# Editing a minibinder against dephospho-CoA kinase

The target is dephospho-CoA kinase.

Target sequence: MMTLGITGRSGCGKSTVTAVFAARGIPLADADRLSREILLPGSPLLSRLAERFGADIIKEDGTLDRRLLADRAFATPEGKAALDALTHPEIVRRIRAAKQAAQQAGAKLFVLDGAVIIGTAAEAECDKLCVVTAPFEVSVERIAARDGISPEMAARRLNAQTPEAVLTARADYILPNTSTREALAKAANELCDALIGEGGRD

Starting binder sequence: MDNEEIIERILDRFDEAVEENPDDFEVYANFGFDLYLLLGDDKELFFEVFDRAAERRPSLRDQPGFEAFFDAFRDR

Computed backbone of the complex, before any changes:
Amino acid sequence: MMTLGITGRSGCGKSTVTAVFAARGIPLADADRLSREILLPGSPLLSRLAERFGADIIKEDGTLDRRLLADRAFATPEGKAALDALTHPEIVRRIRAAKQAAQQAGAKLFVLDGAVIIGTAAEAECDKLCVVTAPFEVSVERIAARDGISPEMAARRLNAQTPEAVLTARADYILPNTSTREALAKAANELCDALIGEGGRD
Amino acid sequence: MDNEEIIERILDRFDEAVEENPDDFEVYANFGFDLYLLLGDDKELFFEVFDRAAERRPSLRDQPGFEAFFDAFRDR
């Protein structure tokens, strides 16, 4: 089974691409959501965090006091390092569990979708990376409309993000959103066909 | 517990990490990811950390990756 990471800058049209893979029946996982689930009630990580940062970070209802944990973890460099050493392996385990469930279900392709994959522990869990790109003006218009802000503010936010060249330099596949939503969806379908044909032949 | 105190601690750790590696976008990715893990459901505090970091160091808005953790979570 091959794992494809799909990422891109804000306003690039990544959701159009991931919707194509979902409609094709390709199993997907949201890396950002999987990461947050490590801190939900019932997670085995909570007791380990309580041992390191104090039992009172767990509220009476079994939920994590996230503000209290943040206050203690960020208090010292050692606290920050301990937070990372406890959380990052658990995130990797959950990503790997999602991959394993897809493999056991007979999937030939698995998509890991995330706003921030490159530079994180999720990157190492991908066999291939797909970066969705868009012309600067297209992304500015989408951000401005989505967030209800001026084009100038949207442009400033986009310029402050990781340069697209840094992302595409790490990509195995680039899907440029240079035209219509339908054209991007067509390109995503063609990529899906290629990946299933190469990794998916019985 | 006071938001001011949490924000100051977060910013102290951020300033230390940025000072050592100001051009390393992985520093910004790691920091934003930890904020998302801990504070992503507290949007007022999350965005206040971002705004206060920029008030301390206005040049951060020109740094690669600084806005990335802010925008990654605006869809919520």

All structures and verdicts on binding here come from computed predictions of the interface, not from measurements.

## 1. I6V + E26M + R61E

The candidate I6V + E26M + R61E underperforms the starting design in silico by a wide margin. On binder helix 1, the shorter Val6 only grazes target Arg67. On helix 2, Met26 still meets target Gly119 but cannot keep the salt bridge to Arg170. Glu61, on helix 4, gains contact with target Asn159 and a backbone hydrogen bond to Ala160, apparently without compensating. No single edit can be blamed, and the start remains the working design.

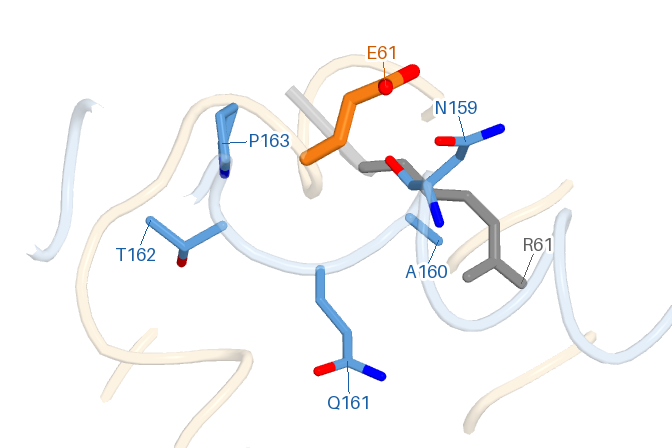
R61E near target Asn159 and Ala160, with the old binder laid onto the new pose; the old side chain is gray, the new one orange and target residues blue. Only one of the repeated predictions is pictured each time, with dashes for its possible hydrogen bonds; only those that persist from model to model count as bonds in the text.

## 2. F25L + E26D + E67R

F25L + E26D + E67R is predicted to impair binding. The binder docks differently: its residue 25 leaves target Ile118 and Val166 for Arg67, and its residue 26 trades the bridge to target Arg170 for a like-charged neighbour, Asp65. On helix 5, the new arginine loses the glutamate's contacts with target Arg157 and Ala160. Repulsion from Arg157 may contribute, though the changed pose obscures individual effects. The edits are dropped.

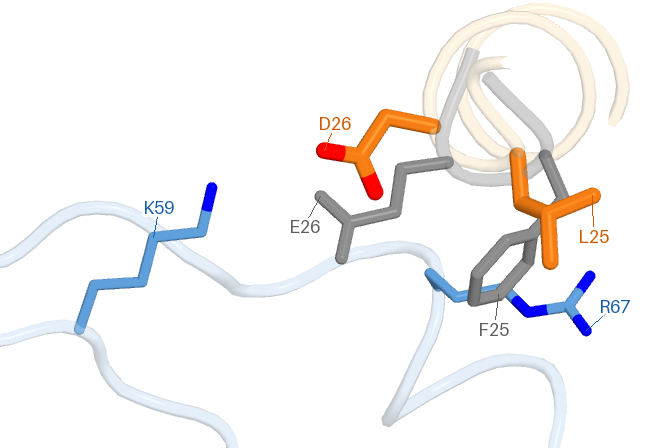
F25L and E26D with target Lys59 and Arg67, the old binder laid onto the new pose.

## 3. R9K + R74V

R9K + R74V is predicted to be neutral and is not carried forward. On helix 1, Lys9 preserves the salt bridge to target Asp71 and the contacts with Phe74 and Ala75. On helix 5, Val74 removes a positive charge beside target Arg146 and Arg157 but sacrifices a bridge to Asp147, so the effects may cancel. Binder Glu26 also loses its bridge to target Arg170, which suggests that pair is dispensable.

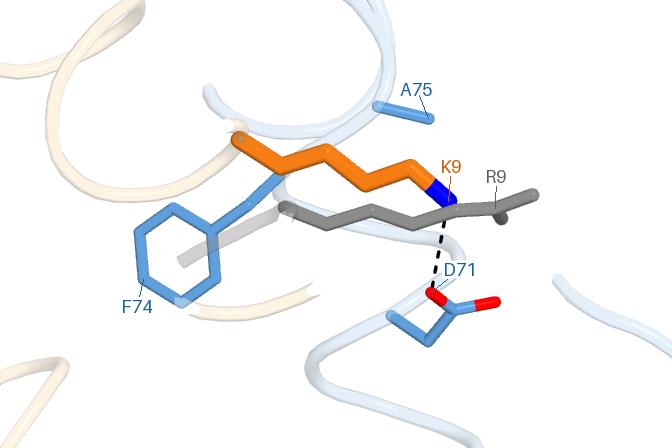
R9K beside target Asp71, Phe74 and Ala75.

## 4. L37E + E67L

L37E + E67L is far inferior by the score and is discarded. The model cannot place this binder reliably, so there are no new contacts to read. In the working design, Leu37 on helix 2 rests against target Ser35 and Ile91, and Glu67 against target Arg157 and Ala160. Burying a carboxylate is costly, which makes L37E the likelier culprit, although it is not tested alone.

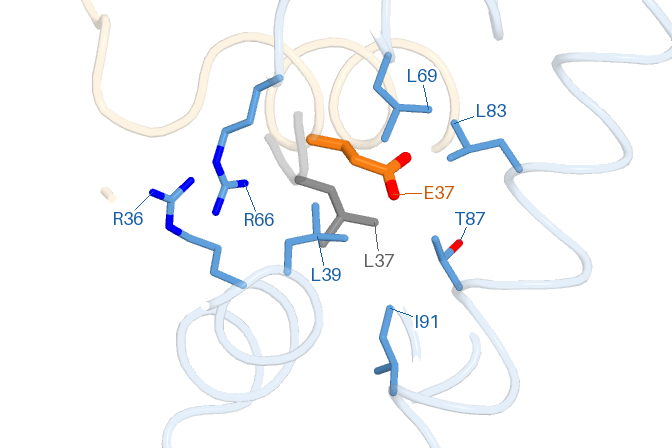
L37E laid onto the earlier design's pose, among target Leu39, Leu69, Leu83, Thr87 and Ile91.

## 5. N30G + E67A + R74V

N30G + E67A + R74V outperforms the working design in silico and replaces it. Gly30, on helix 2, gives up a hydrogen bond to target Lys80. Binder residue 67 moves from target Arg157 and Ala160 to Gln161 and Thr162, while Val74 sheds the charge and makes a backbone hydrogen bond to target Arg146. The pose shifts, bringing binder Ala29 onto target Thr120. Smaller side chains may let the helices settle differently, but the credit belongs to the set.

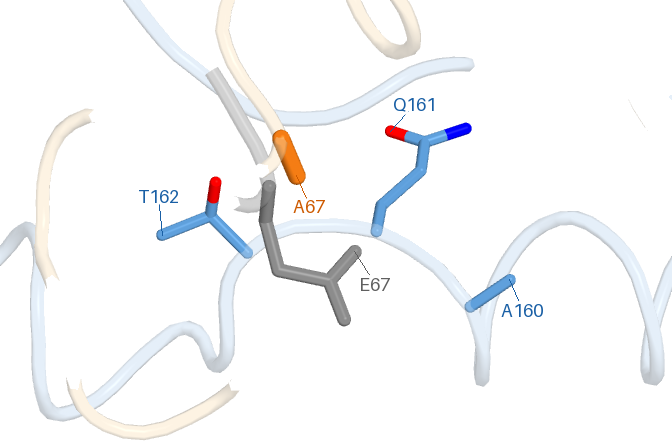
E67A near target Ala160, Gln161 and Thr162, with the old binder superposed on the new pose.

## 6. P64F + A72M

P64F + A72M is predicted to be strongly deleterious, so the working design stands. Both sites lie on helix 5. Pro64 sat against target Val166 and Arg170, whereas phenylalanine merely brushes Pro163. Binder residue 72 leaves target Asp32 for Val116. As the pose shifts, binder Phe33 loses target Ile38 and Leu39, suggesting that added bulk on helix 5 unseats helix 2 as well.

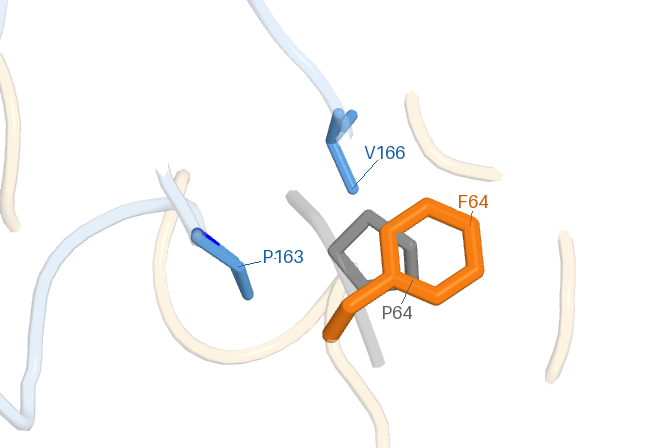
P64F near target Pro163 and Val166, with the old binder superposed on the new pose.

## 7. F69L + A72V

With F69L + A72V, the candidate underperforms in silico and is set aside. On helix 5, Leu69 retains target Val116 but no longer reaches Ser35 as the ring did. Val72 keeps target Asp32 and adds Ala115, Val116 and a backbone hydrogen bond to Arg36. Those gains may come at a price elsewhere, since binder Phe33 loses target Ile91 and binder Phe70 loses target Ala160.

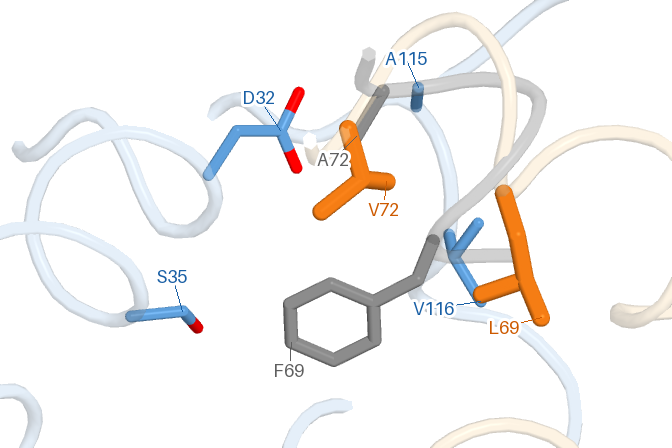
A72V and F69L with target Asp32, Ser35, Ala115 and Val116.

## 8. D34R + K43W + F47E

D34R + K43W + F47E is inferior by the score and is not kept. Locally the chemistry looks attractive. Arg34 on helix 2 replaces a bridge to target Lys80 with one to Asp84, formerly a like-charged neighbour. On helix 3, Trp43 exchanges a bridge to target Asp147 for contact with Arg157, and Glu47 leaves target Ala160 to pair with Arg156. The pose shifts, however, and binder Met1 and Ala29 lose contacts, which may outweigh the new ion pairs.

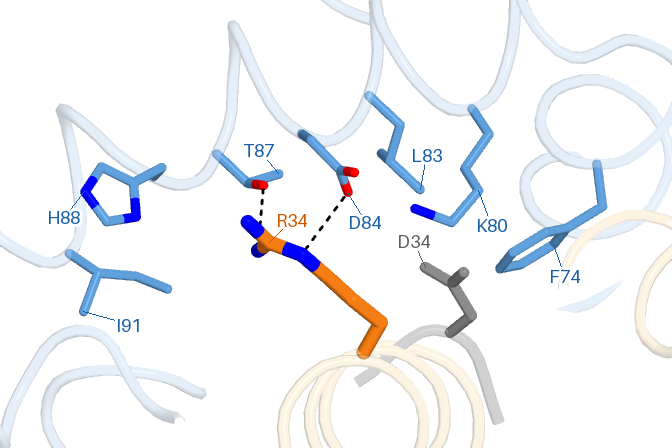
D34R among target Lys80, Asp84, Thr87 and His88.

## 9. M1Y + A68T + A72F

M1Y + A68T + A72F is predicted to impair binding, and the working design is unchanged. At the N-terminus, Tyr1 loses methionine's hold on target Arg67 and Asp71. On helix 5, Thr68 swaps contact with target Val116 for a hydrogen bond to Thr162, and Phe72 moves from target Asp32 to Val116 in a shifted pose. Three different enlargements of Ala72 have now accompanied lost contacts at binder Phe33, hinting at limited room, although each came with other edits.

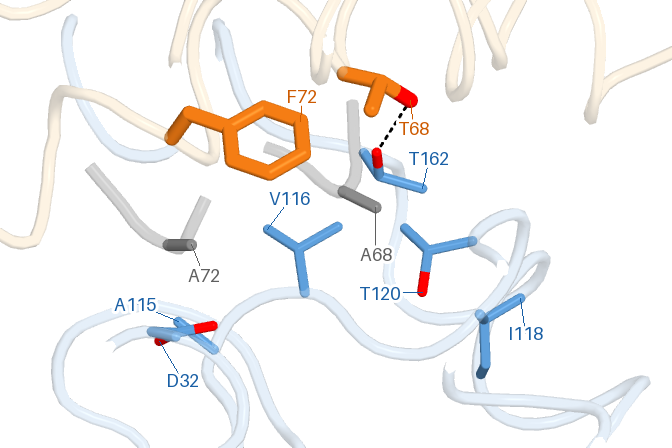
A72F and A68T with target Asp32, Val116 and Thr162.

## 10. E26L + D71Q

E26L + D71Q is predicted to improve binding, and both edits enter the working design. Binder Glu26 had only skimmed target His88 and Ala121, and leucine now gives Ala121 a nonpolar partner. On helix 5, Gln71 keeps target Gln161, gives up a hydrogen bond to Thr162, and reaches Arg9, Ala115 and the backbone of Gly8. Glutamine is longer than aspartate and can donate a hydrogen bond, which plausibly suits this target loop. Either edit could supply the gain.

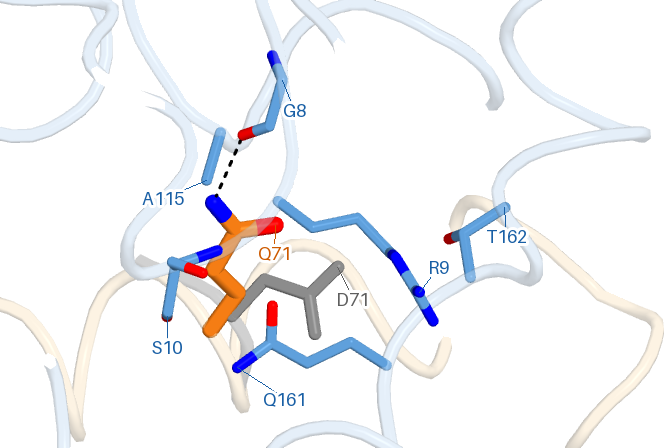
D71Q beside target Gly8, Arg9, Ala115 and Gln161.

## 11. E44D + A68G + F70Y

E44D + A68G + F70Y is level with the working design by the score and is not adopted. Residue 44, on helix 3, has no stable target partner with either acid. Gly68 loosens alanine's contact with target Val116. Tyr70, on helix 5, lies against target Arg157, Ala160 and Gln161 just as phenylalanine did, so the hydroxyl seems to add little.

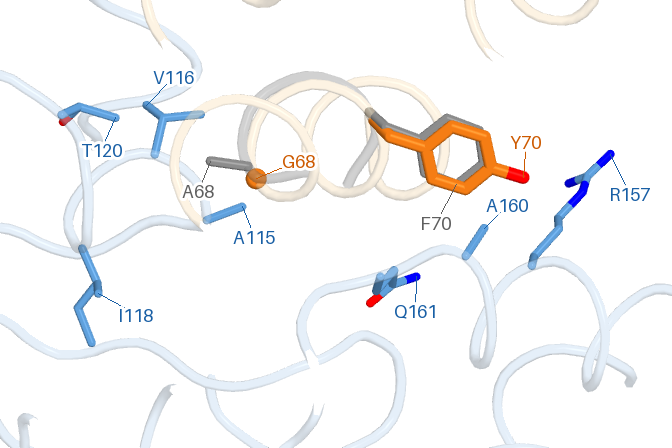
F70Y and A68G with target Val116, Arg157, Ala160 and Gln161.

## 12. D2T + R9A

D2T + R9A is predicted to impair binding severely and is rejected. Binder residue 2, in the N-terminal loop, hardly reaches target Arg67 before or after. Binder Arg9 lay against target Ala75 and hydrogen-bonded to its backbone, while alanine contacts only Phe74. Farther off, binder Tyr36 loses its hydrogen bond to target Asp32. Since lysine was tolerated earlier, a long basic side chain at position 9 may help seat the binder, though D2T cannot be excluded.

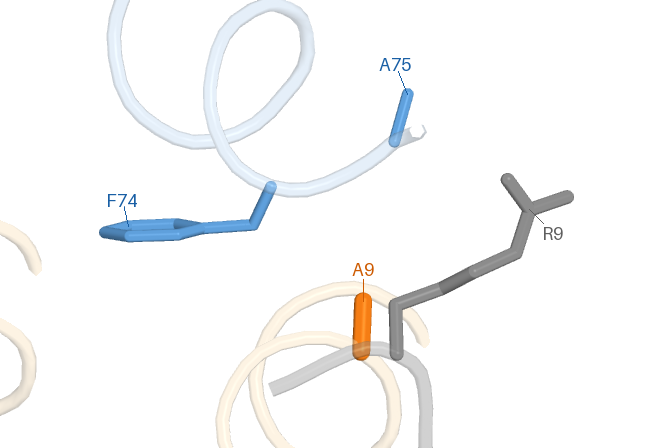
R9A beside target Phe74 and Ala75.

## 13. F70Y + V74L

In silico, F70Y + V74L performs about as well as the working design, which stays in place. Binder Tyr70 again reproduces the contacts of phenylalanine. Binder Leu74, like valine, touches target Arg157 and hydrogen-bonds through its backbone to Arg146. That bond needs no particular side chain, which may explain why the two aliphatic residues look interchangeable.

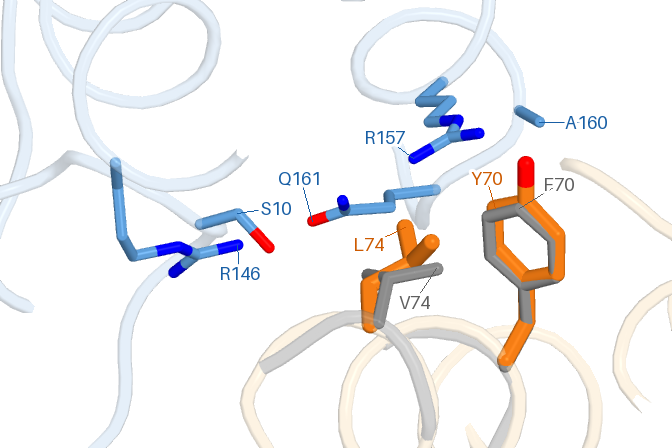
V74L and F70Y with target Arg146, Arg157, Ala160 and Gln161.

## 14. N3D + D34S + Q71E

N3D + D34S + Q71E underperforms heavily in silico and is dropped. On helix 1, Asp3 turns a hydrogen bond with target Arg67 into a salt bridge. Binder Ser34 exchanges target Phe74 and His88 for hydrogen bonds to Lys80 and Asp84. Binder Glu71 retains only target Gln161, losing Gly8, Arg9 and Ala115. A carboxylate cannot donate a hydrogen bond as the amide can, so this fits a preference for glutamine without isolating it.

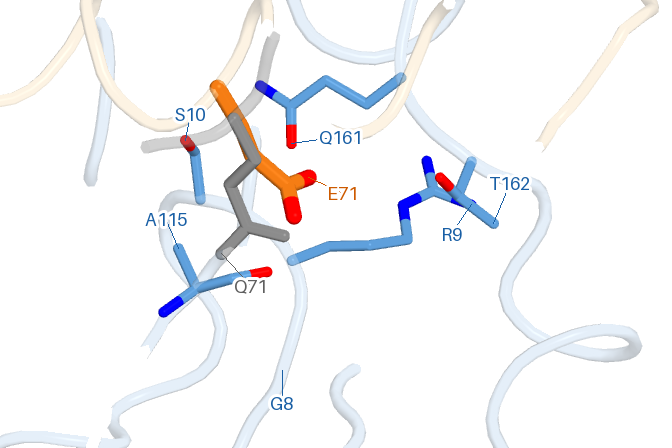
Q71E beside target Gly8, Arg9, Ala115 and Gln161.

## 15. I10F + F33M + A67Q

The prediction for I10F + F33M + A67Q is neutral, and none of the edits is retained. On helix 1, Phe10 meets target Phe74 as isoleucine did. On helix 2, Met33 holds target Thr87, His88 and Ile91 but lacks the ring's contacts with Ser35 and Ile38. Binder Gln67 adds a hydrogen bond to the backbone of target Ala160. Small gains and losses may balance, or each change may simply be tolerated.

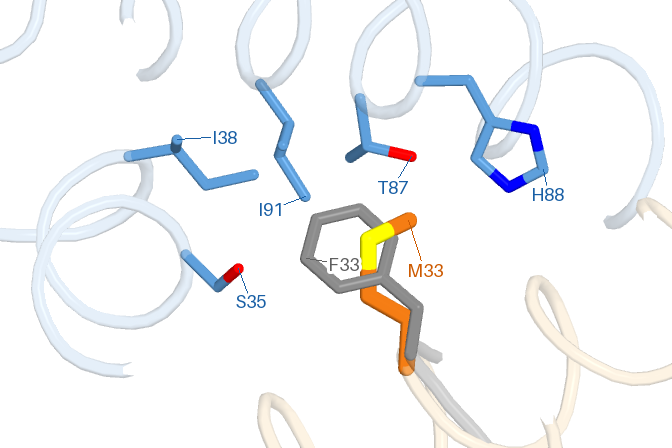
F33M among target Ser35, Ile38, Thr87, His88 and Ile91.

## 16. I6L + G30S

I6L + G30S leaves predicted binding essentially unchanged, so the working design stands. Binder Leu6 keeps target Arg67 and Ala70 while trading Asp71 for Phe74. Binder Ser30 hydrogen-bonds to target Lys80, Asp84 and His88, where glycine made almost no contact, but binder Asp34 loses its own bond to His88. The new hydrogen bonds may do little more than repay the cost of displacing water.

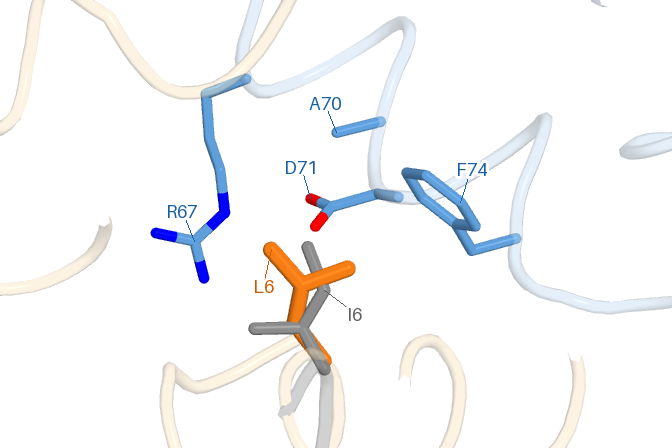
I6L with target Arg67, Ala70, Asp71 and Phe74.

## 17. I6Y + D34S + L45E

I6Y + D34S + L45E is predicted to be deleterious and is not carried forward. Binder Tyr6 keeps isoleucine's partners, and Glu45 on helix 3 loses only a glancing contact with target Arg67. Binder Ser34 stays on target Phe74 but hydrogen-bonds to Lys80 instead of His88. As in the other D34S candidate, binder Leu26 comes away from target Ala121. That may matter, but the contacts do not single out a cause.

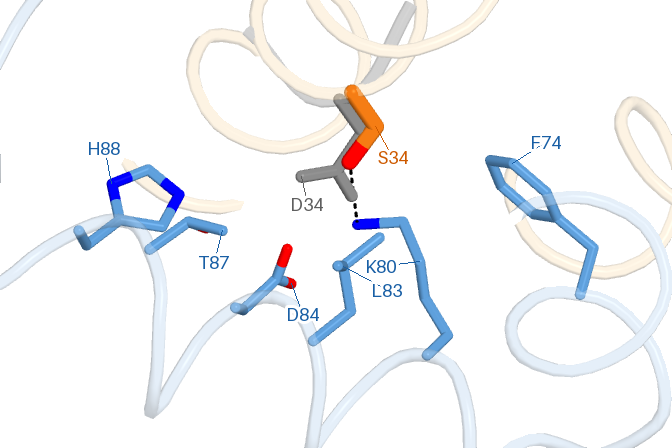
D34S among target Phe74, Lys80, Asp84 and His88.

## 18. F25E + A67L + A68G

F25E + A67L + A68G is superior by the score and becomes the working design. Binder Phe25 scarcely met target Gly119, whereas glutamate forms a salt bridge with Arg170, despite nearby Glu123. Binder Leu67 presents a larger side chain to the same target residues, Gln161 and Thr162, and Gly68 eases off target Val116. A68G appeared earlier in a neutral candidate, so the other two edits are the likelier contributors.

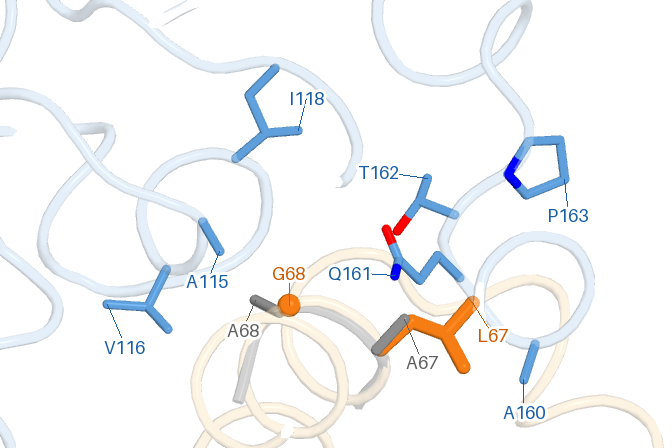
A67L and A68G with target Ala115, Val116, Gln161 and Thr162.

## The resulting design

Candidate 18 is the best design overall and far outperforms the start in silico, with a confidently predicted interface. It carries F25E + E26L + N30G + E67L + A68G + D71Q + R74V.

Final binder sequence: MDNEEIIERILDRFDEAVEENPDDELVYAGFGFDLYLLLGDDKELFFEVFDRAAERRPSLRDQPGFLGFFQAFVDR

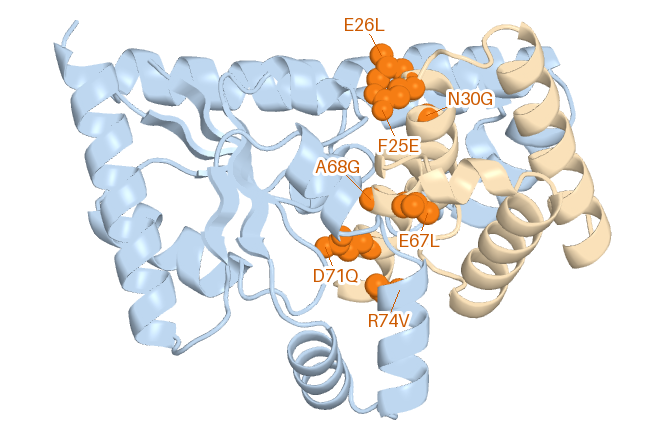
The whole final complex, with the target pale blue, the binder pale orange and side chains that differ from the start as orange spheres.

## What this target wants from a binder

The predictions favor an interface carried by binder helices 1, 2 and 5. Because the edits came in groups, the preferences at single positions are inferences.

On helix 1, they favor hydrophobic residues at 6 and 10 against target Ala70 and Phe74, with some freedom of shape, and a long basic residue at 9. Binder Arg13, never edited, hydrogen-bonds to the target backbone at Phe74 and Ala75.

On helix 2, Phe33, Leu37 and Leu38 cover a nonpolar surface that includes target Ile38, Leu39, Leu83 and Ile91, and methionine appears acceptable at 33. Around this core, the favored binder has glutamate at 25 facing target Arg170, leucine at 26 on target Ala121, a small residue at 30 and aspartate at 34.

On helix 5, the predictions favor Gln71 reaching the backbone of target Gly8, an aromatic ring at 70, an uncharged residue at 67, and valine or leucine at 74 beside target Arg146 and Arg157. Positions 68 and 72 fare best when small, and binder Pro64 and Phe69 seem worth keeping.

They disfavor a charge at binder position 37, bulk at 72, an acid at 71, truncation to alanine at 9 and replacement of Asp34. An added salt bridge or hydrogen bond is no guarantee of better predicted binding, especially when contacts on another helix are lost along with it.